Our target was the 50S ribosomal protein L30e from Candidatus Sysuiplasma superficiale, and our binder was a nanobody of 119 residues. Every structure and outcome here came from computational prediction, and none was confirmed by experiment.

The target: MSMDIEGAIKLAVADGKVVMGERSVERCLQKKKAKAVVYASNAPAAAHYSRLRSVRTYRYSGGSVELGAACGKPFSVSVVAITDDSSAQLLGE

The starting nanobody: QVKLQESGGGLVQPGGSLRLSCASSVPVSSLFYMGWYRQAPGKQRELVAGILLSGTTVYADSVKGRFTISRDDAKNTVFLQMNSLTTEDTAVYYCNAYEEIRGPLVKYWGQGTQVTVSS

Structure prediction before any mutation:
Amino acid sequence: MSMDIEGAIKLAVADGKVVMGERSVERCLQKKKAKAVVYASNAPAAAHYSRLRSVRTYRYSGGSVELGAACGKPFSVSVVAITDDSSAQLLGE
Amino acid sequence: QVKLQESGGGLVQPGGSLRLSCASSVPVSSLFYMGWYRQAPGKQRELVAGILLSGTTVYADSVKGRFTISRDDAKNTVFLQMNSLTTEDTAVYYCNAYEEIRGPLVKYWGQGTQVTVSS
């Protein structure tokens, strides 16, 4: 389960189809460009993301340090949005 | 550089089956991900099926239950078994792969193989 989500994120990053961070993800949601949202298990806004109905959301098994690493970043990332349908489908379900 | 060669496309009647092959110039066991994508005329390229190095598979909703992706490390090939084909499956099918070299993934595409479903 966690390997599927991590792999899908790495692929989406390689294709330039990921926005990272709470501000960027909220902007992406407001513009209706998010096709999926993945949030870290320790995300401060986890309850918010878990209740969204406008987009499929996924809880990452790791914390923000691990999600940042999946994004290829040396810093914590608490949430990402995937911006195209083909990349979002790699998350499964 | 990874080279990918698709084969197995062709003309088939609705309800028929085809098996696509994608041969890799490097061991498929060294590739982070291999996938099949398709592009119909006037449409964007879309995911069909993918397989991660772990063996985990993903499928587009439109092909679930009809298509199966598999990897044969000994033959250095990824297969797409396509059953119960319909005219909506008509497209050029592309194999791709991602290789992880020193962190970032590097993407490779095959040349594509035509699948035509027509009575």
């Amino acid at each position: 389960m966690s390997m599927d989500i991590e792999g899908a994120i790495k692929l989406a990053v390689a294709d330039g189809k990921v926005v990272m961070g709470e501000r960027s993800v909220e902007r992406c949601l407001q513009k209706k460009k998010a096709k999926a949202v993945v949030y870290a298990s320790n995300a401060p806004a986890a309850a918010h993301y878990s209740r969204l109905r406008s987009v499929r959301t996924y809880r990452y098994s790791g914390g923000s340090v691990e999600l940042g690493a999946a994004c290829g970043k040396p810093f914590s990332v608490s949430v990402v949005a995937i911006t195209d349908d083909s990349s979002a489908q790699l998350l499964g379900e | 550089q990874v080279k990918l060669q698709e084969s197995g496309g062709g003309l088939v009647q609705p309800g028929g089956s085809l098996r696509l092959s994608c041969a890799s110039s490097v061991p498929v066991s060294s590739l982070f991900y291999m996938g099949w994508y398709r592009q119909a005329p006037g449409k964007q390229r879309e995911l069909v099926a993918g397989i991660l190095l772990s063996g985990t598979t993903v499928y587009a909703d439109s092909v679930k239950g009809r298509f199966t992706i598999s990897r044969d490390d000994a033959k250095n090939t990824v297969f797409l078994q396509m059953n119960s084909l319909t005219t909506e499956d008509t497209a050029v099918y592309y194999c791709n792969a991602y290789e992880e070299i020193r962190g970032p993934l590097v993407k490779y595409w095959g040349q594509g193989t035509q699948v035509t479903v027509s009575s």

We numbered each chain sequentially, without an antibody scheme. The nanobody began across a helical surface. From CDR1, F32 lay against the target's G7, K10 and L11, while Y33 bridged its L11 and L90. In CDR2, L52 and T56 met the target's D4, and V58 touched its L90. Framework L47 rested on the target's S86, Q89 and L90. In CDR3, Y98 and L105 covered the target's L11 and A14, while E100 and K107 formed salt bridges with its K10 and D15, respectively.

Each step modified the incumbent, meaning the best design up to that point.

## Step 1: V58A

Per the model, binding after V58A moved neither up nor down. Valine had touched the target's L90; in a shifted pose, alanine met its S86 and Q89 as well. Apparently valine's extra bulk was dispensable. The starting design remained the incumbent.

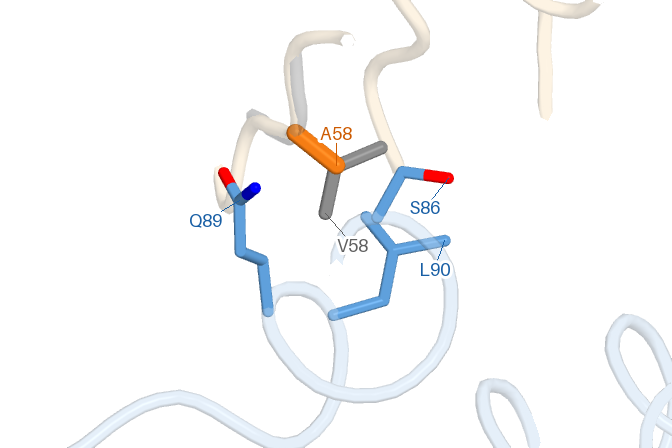
V58A near the target's S86, Q89 and L90, with the old binder laid onto the new pose, the old side chain gray, the new one orange and target residues blue. In every panel, a dashed line is a polar contact in that particular model; the description keeps to bonds found in a majority of the models.

## Step 2: V58T and Y98R

With V58T and Y98R, predicted binding went up, and both substitutions were carried forward. Threonine kept the contact with the target's L90 and added hydrogen bonds to its Q89 and the backbone of its S86. Arginine gave up tyrosine's contact with the target's A14 but stayed on L11, turning a hydrogen bond with the acidic D15 into a salt bridge. The pose also shifted, bringing the binder's L52 and T56 onto the target's L90. We could not divide the credit between the substitutions.

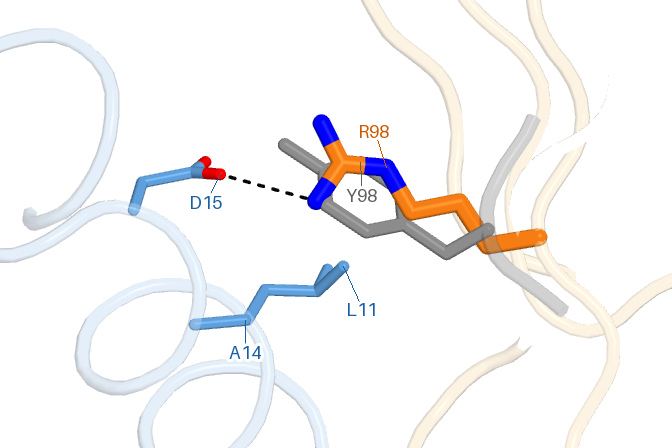
Y98R beside the target's L11, A14 and D15.

## Step 3: L52D

L52D presumably made the binder far inferior to the incumbent, which stayed. Leucine had rested on the target's L90, whereas aspartate only grazed its M3. The pose moved, and the binder's T58 lost its hydrogen bonds. Replacing a hydrophobic contact with a negative charge near the target's D4 probably suited this surface poorly.

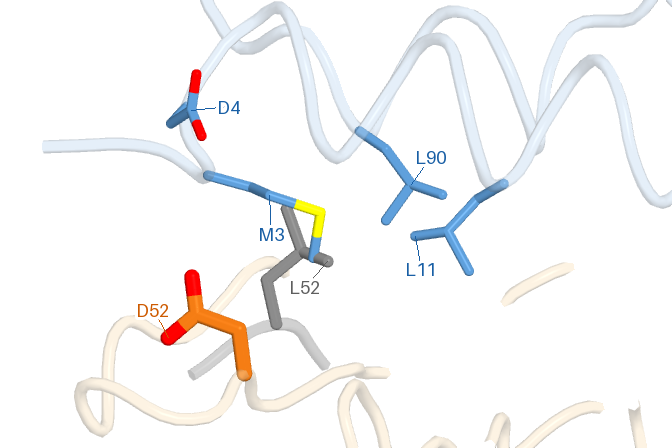
L52D with the target's M3, D4, L11 and L90.

## Step 4: L52F and T58L

The pair L52F and T58L underperformed the incumbent in the prediction and was dropped. In a shifted pose, phenylalanine left the target's L90 for its D4, G7 and L11. Leucine at 58 still touched the target's L90 but could not make threonine's hydrogen bonds. Either larger side chain might have disturbed the fit.

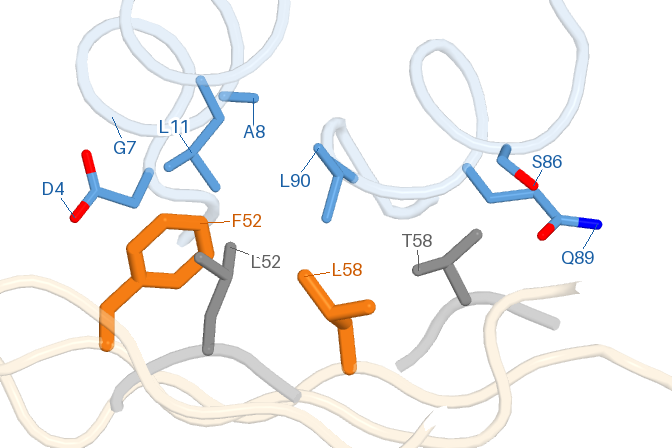
L52F and T58L among the target's D4, G7, L11, S86, Q89 and L90.

## Step 5: T56R and T58V

With T56R and T58V, engagement with the target likely faded, so the incumbent held. Arginine kept threonine's contact with the target's L90 and reached its D4, though without a salt bridge. Valine stayed against the target's Q89 and L90 but lacked the hydrogen bonds. The cost could have come from either position.

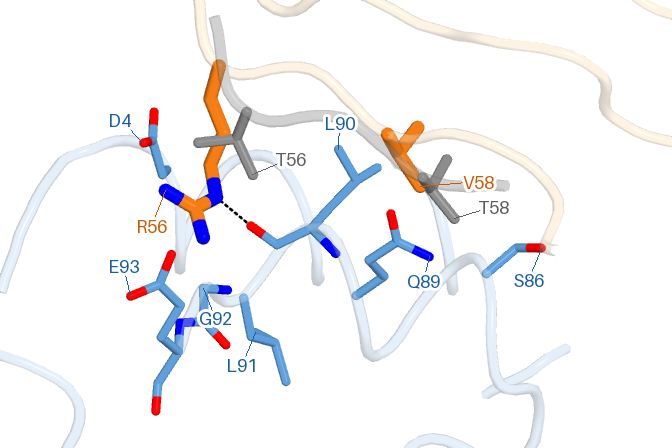
T56R and T58V near the target's D4, S86, Q89 and L90.

## Step 6: R98K and L105M

After R98K and L105M, modelled binding stayed about level, and neither was retained. Lysine preserved the contact with the target's L11 and the salt bridge to its D15, and added A14. Methionine traded the target's L11 for A14. Either positive side chain seemed able to serve at 98, although opposing effects could have cancelled.

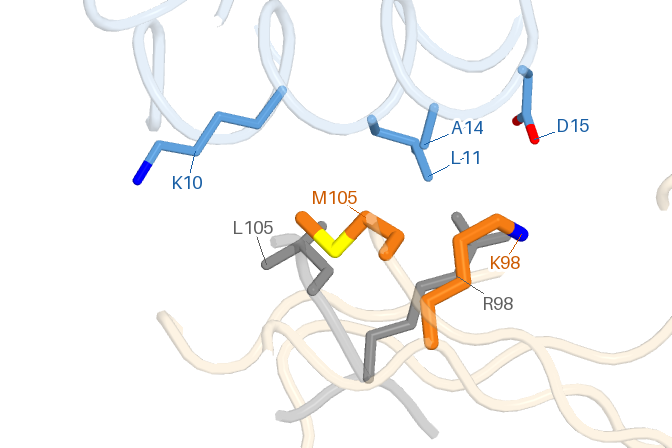
R98K and L105M facing the target's K10, L11, A14 and D15.

## Step 7: P104R and L105M

P104R with L105M raised predicted binding, giving us a new incumbent. Leucine at 105 had touched only the target's L11; the flexible methionine now spread across its K10, L11 and A14. The binder's K107 also regained its salt bridge to the target's D15. Neither proline nor arginine at 104 made a lasting contact, but removing proline may have let the loop settle differently. Neither substitution was tested alone.

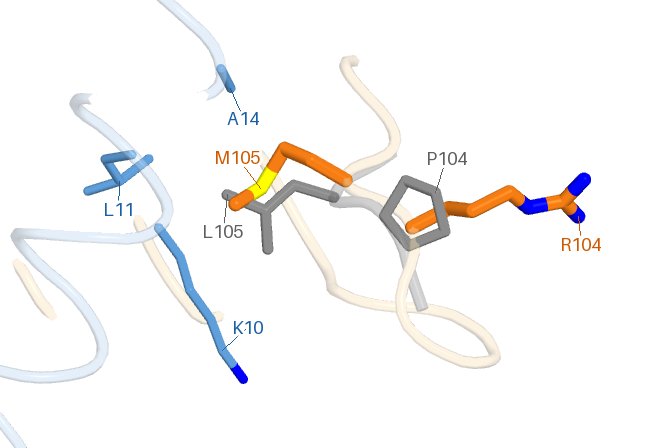
P104R and L105M with the target's K10, L11 and A14.

## Step 8: L52S and T56I

L52S with T56I was expected to bind far less well than the incumbent, and both were discarded. Serine lost leucine's contact with the target's L90 and scarcely reached its D4. Isoleucine touched both of those residues but lacked threonine's hydrogen bond to D4. The loss of hydrophobic bulk at 52 echoed step 3, though isoleucine may have contributed.

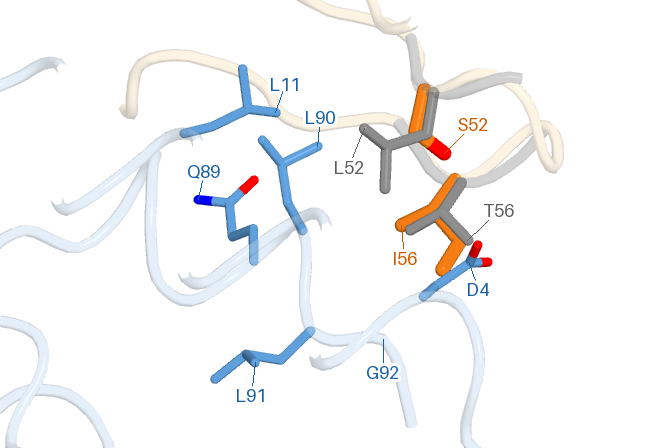
L52S and T56I near the target's D4, L11 and L90.

## Step 9: T58L

T58L alone fell far short of the incumbent in the model and was set aside. Leucine still met the target's Q89 and L90, but threonine's hydrogen bonds disappeared, and the binder's T56 lost hold of the target's D4 and L90. That disruption of a neighbor suggested leucine was too bulky here.

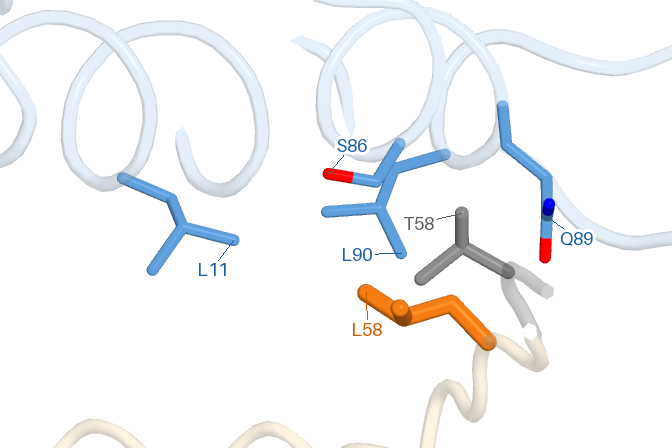
T58L against the target's S86, Q89 and L90.

## Step 10: T56S

With T56S, engagement likely remained steady, and the incumbent kept its threonine. Serine stayed on the target's L90 but lost the hydrogen bond to its D4, which the binder's S54 now leaned against. Neither that bond nor threonine's methyl group appeared essential.

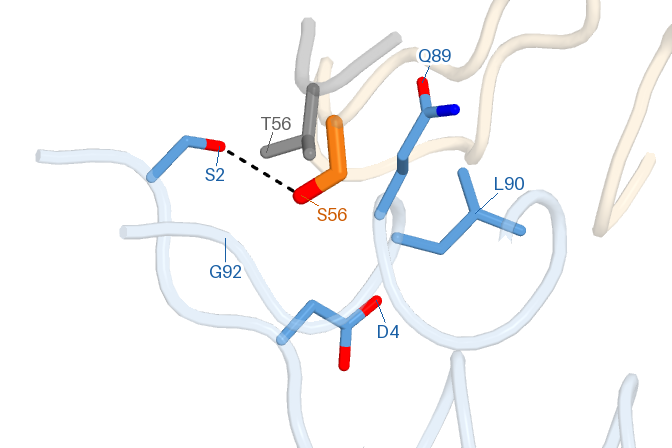
T56S near the target's D4, Q89 and L90.

## Step 11: T56D

Per the model, binding after T56D moved sharply downward, so the incumbent stayed. Threonine had hydrogen-bonded to the target's D4 and touched its L90; aspartate bonded only to the backbone of D4. As the pose shifted, the binder's L52 left the target's L90, and its S54 lost a hydrogen bond to the target's D4. Since neutral serine had been tolerated, repulsion between the acids was a plausible cause.

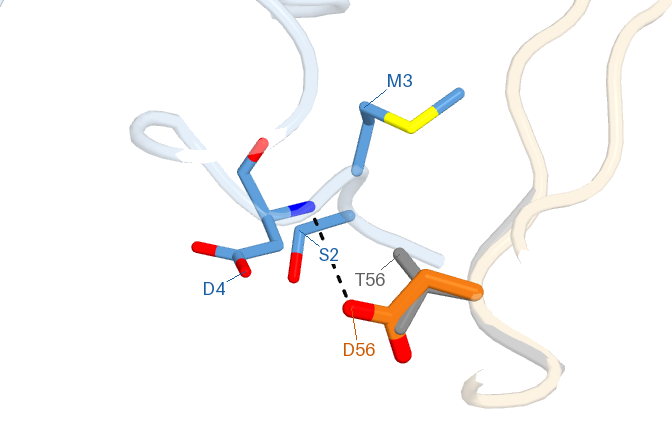
T56D beside the target's S2, M3 and D4, with the old binder laid onto the new pose.

## Step 12: Y33F and T58Y

Y33F with T58Y sent predicted binding far down, and neither was kept. Phenylalanine held the target's L11 but lost its L90. Tyrosine at 58 still hydrogen-bonded to the target's Q89, but no longer to the S86 backbone. The pose moved, taking the binder's L52 and T56 off the target's L90. Crowding at 58 would fit, though the missing hydroxyl at 33 could also have mattered.

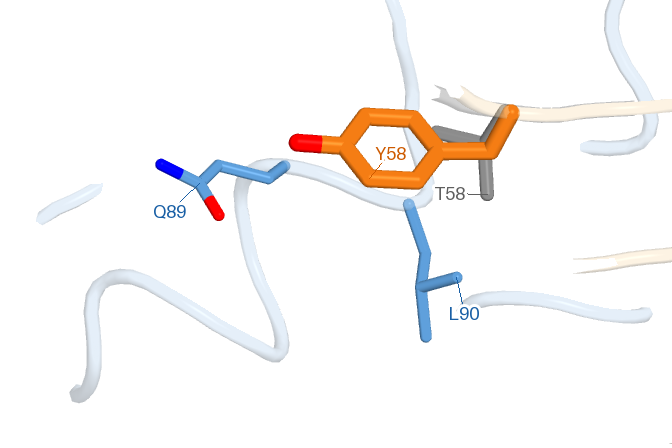
T58Y near the target's Q89 and L90, with the old binder laid onto the new pose.

## Step 13: T58A

T58A presumably left the binder on par with the incumbent, which remained in place. Alanine gave up threonine's hydrogen bonds yet nestled against the target's S86, Q89 and L90. Set beside the leucine result, this suggested that small size mattered more here than hydrogen bonding.

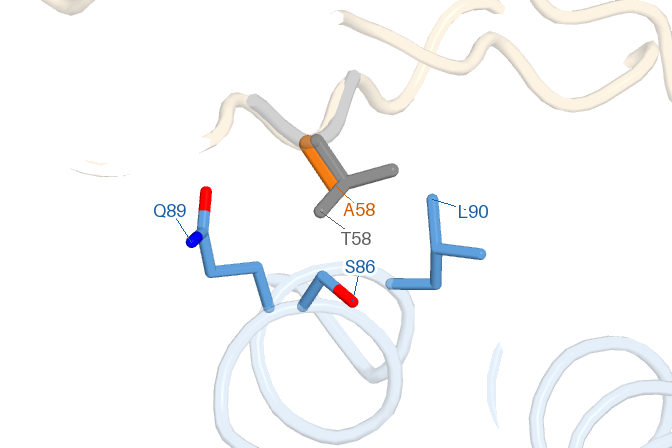
T58A against the target's S86, Q89 and L90.

## Step 14: F32L and R98S

The pair F32L and R98S badly underperformed the incumbent in the prediction and was dropped. Phenylalanine had covered the target's G7 and L11, while arginine had touched its L11 and paired with its D15. The model could not place the variant reliably, so we could not read its new contacts. Serine, however, lacked the charge to form that salt bridge.

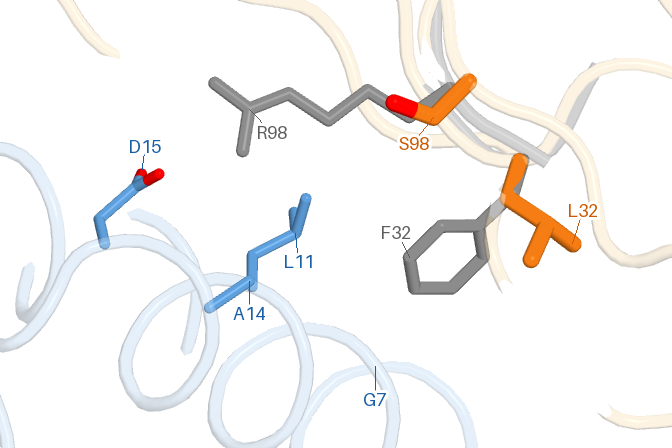
F32L and R98S near the target's G7, L11, A14 and D15, with the variant laid onto the earlier design's pose.

## Step 15: F32L

With F32L alone, engagement likely intensified, and this variant became the incumbent. Leucine kept phenylalanine's contact with the target's L11 and gave up its G7, so the contacts did not explain the gain. The result did point to R98S as the probable liability in the previous step.

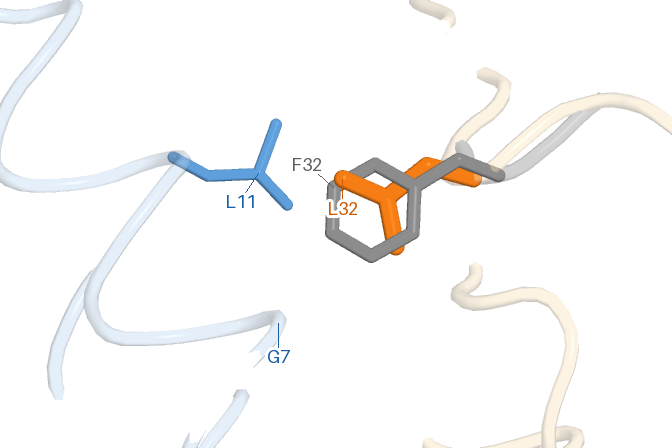
F32L beside the target's G7 and L11.

## Step 16: T58N and R98P

After T58N and R98P, modelled binding dropped steeply, and the incumbent stood. Asparagine kept the hydrogen bond to the target's S86 backbone but lost the one to its Q89. Proline still touched the target's L11 but could not pair with its D15, and may have strained the binder's backbone. Either substitution could have been responsible.

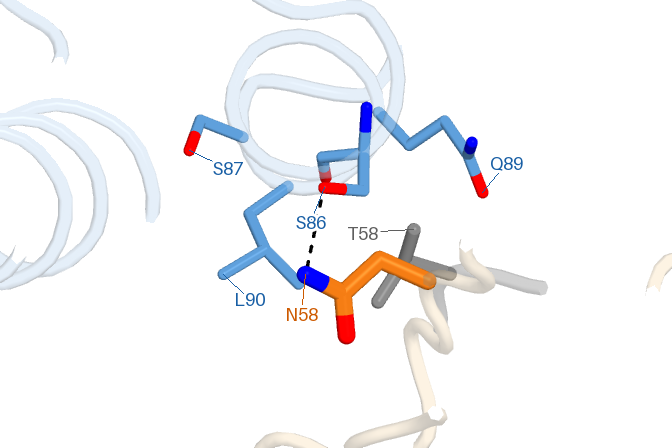
T58N near the target's S86, S87, Q89 and L90.

## The design and its target

The best design came from step 15 and carried F32L, V58T, Y98R, P104R and L105M. It was predicted to bind far better than the start, with a confidently modelled interface.

Its sequence: QVKLQESGGGLVQPGGSLRLSCASSVPVSSLLYMGWYRQAPGKQRELVAGILLSGTTTYADSVKGRFTISRDDAKNTVFLQMNSLTTEDTAVYYCNAREEIRGRMVKYWGQGTQVTVSS

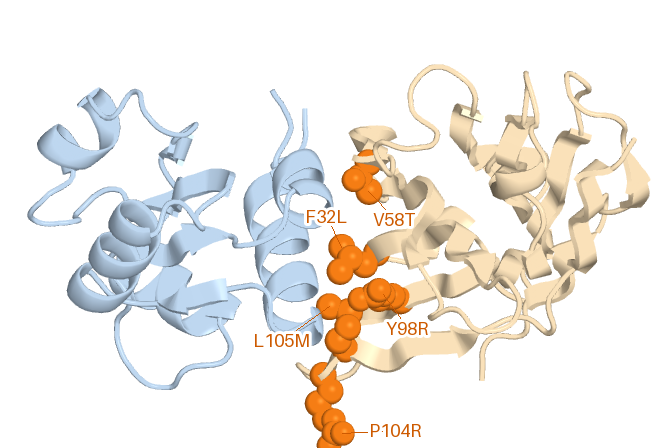
The whole final complex, with the target pale blue, the binder pale orange and side chains that differ from the start as orange spheres.

The predictions favored hydrophobic cover for the target's L11 and L90. On the binder, that meant leucine at 32 and 52, with Y33 spanning both target leucines. Methionine at 105 covered the target's K10, L11 and A14, but helped only in company with R104. Around this core, they favored a long, positive side chain at binder position 98, facing the target's D15. The binder's E100 and K64, never varied, paired with the target's K10 and D85.

In CDR2, the predictions favored small, neutral residues: threonine or serine at 56, and threonine or alanine at 58. They argued against bulk at 58, against trading the leucine at 52 for a small polar residue, against serine or proline at 98, and against aspartate at 52 or 56, close to the target's D4.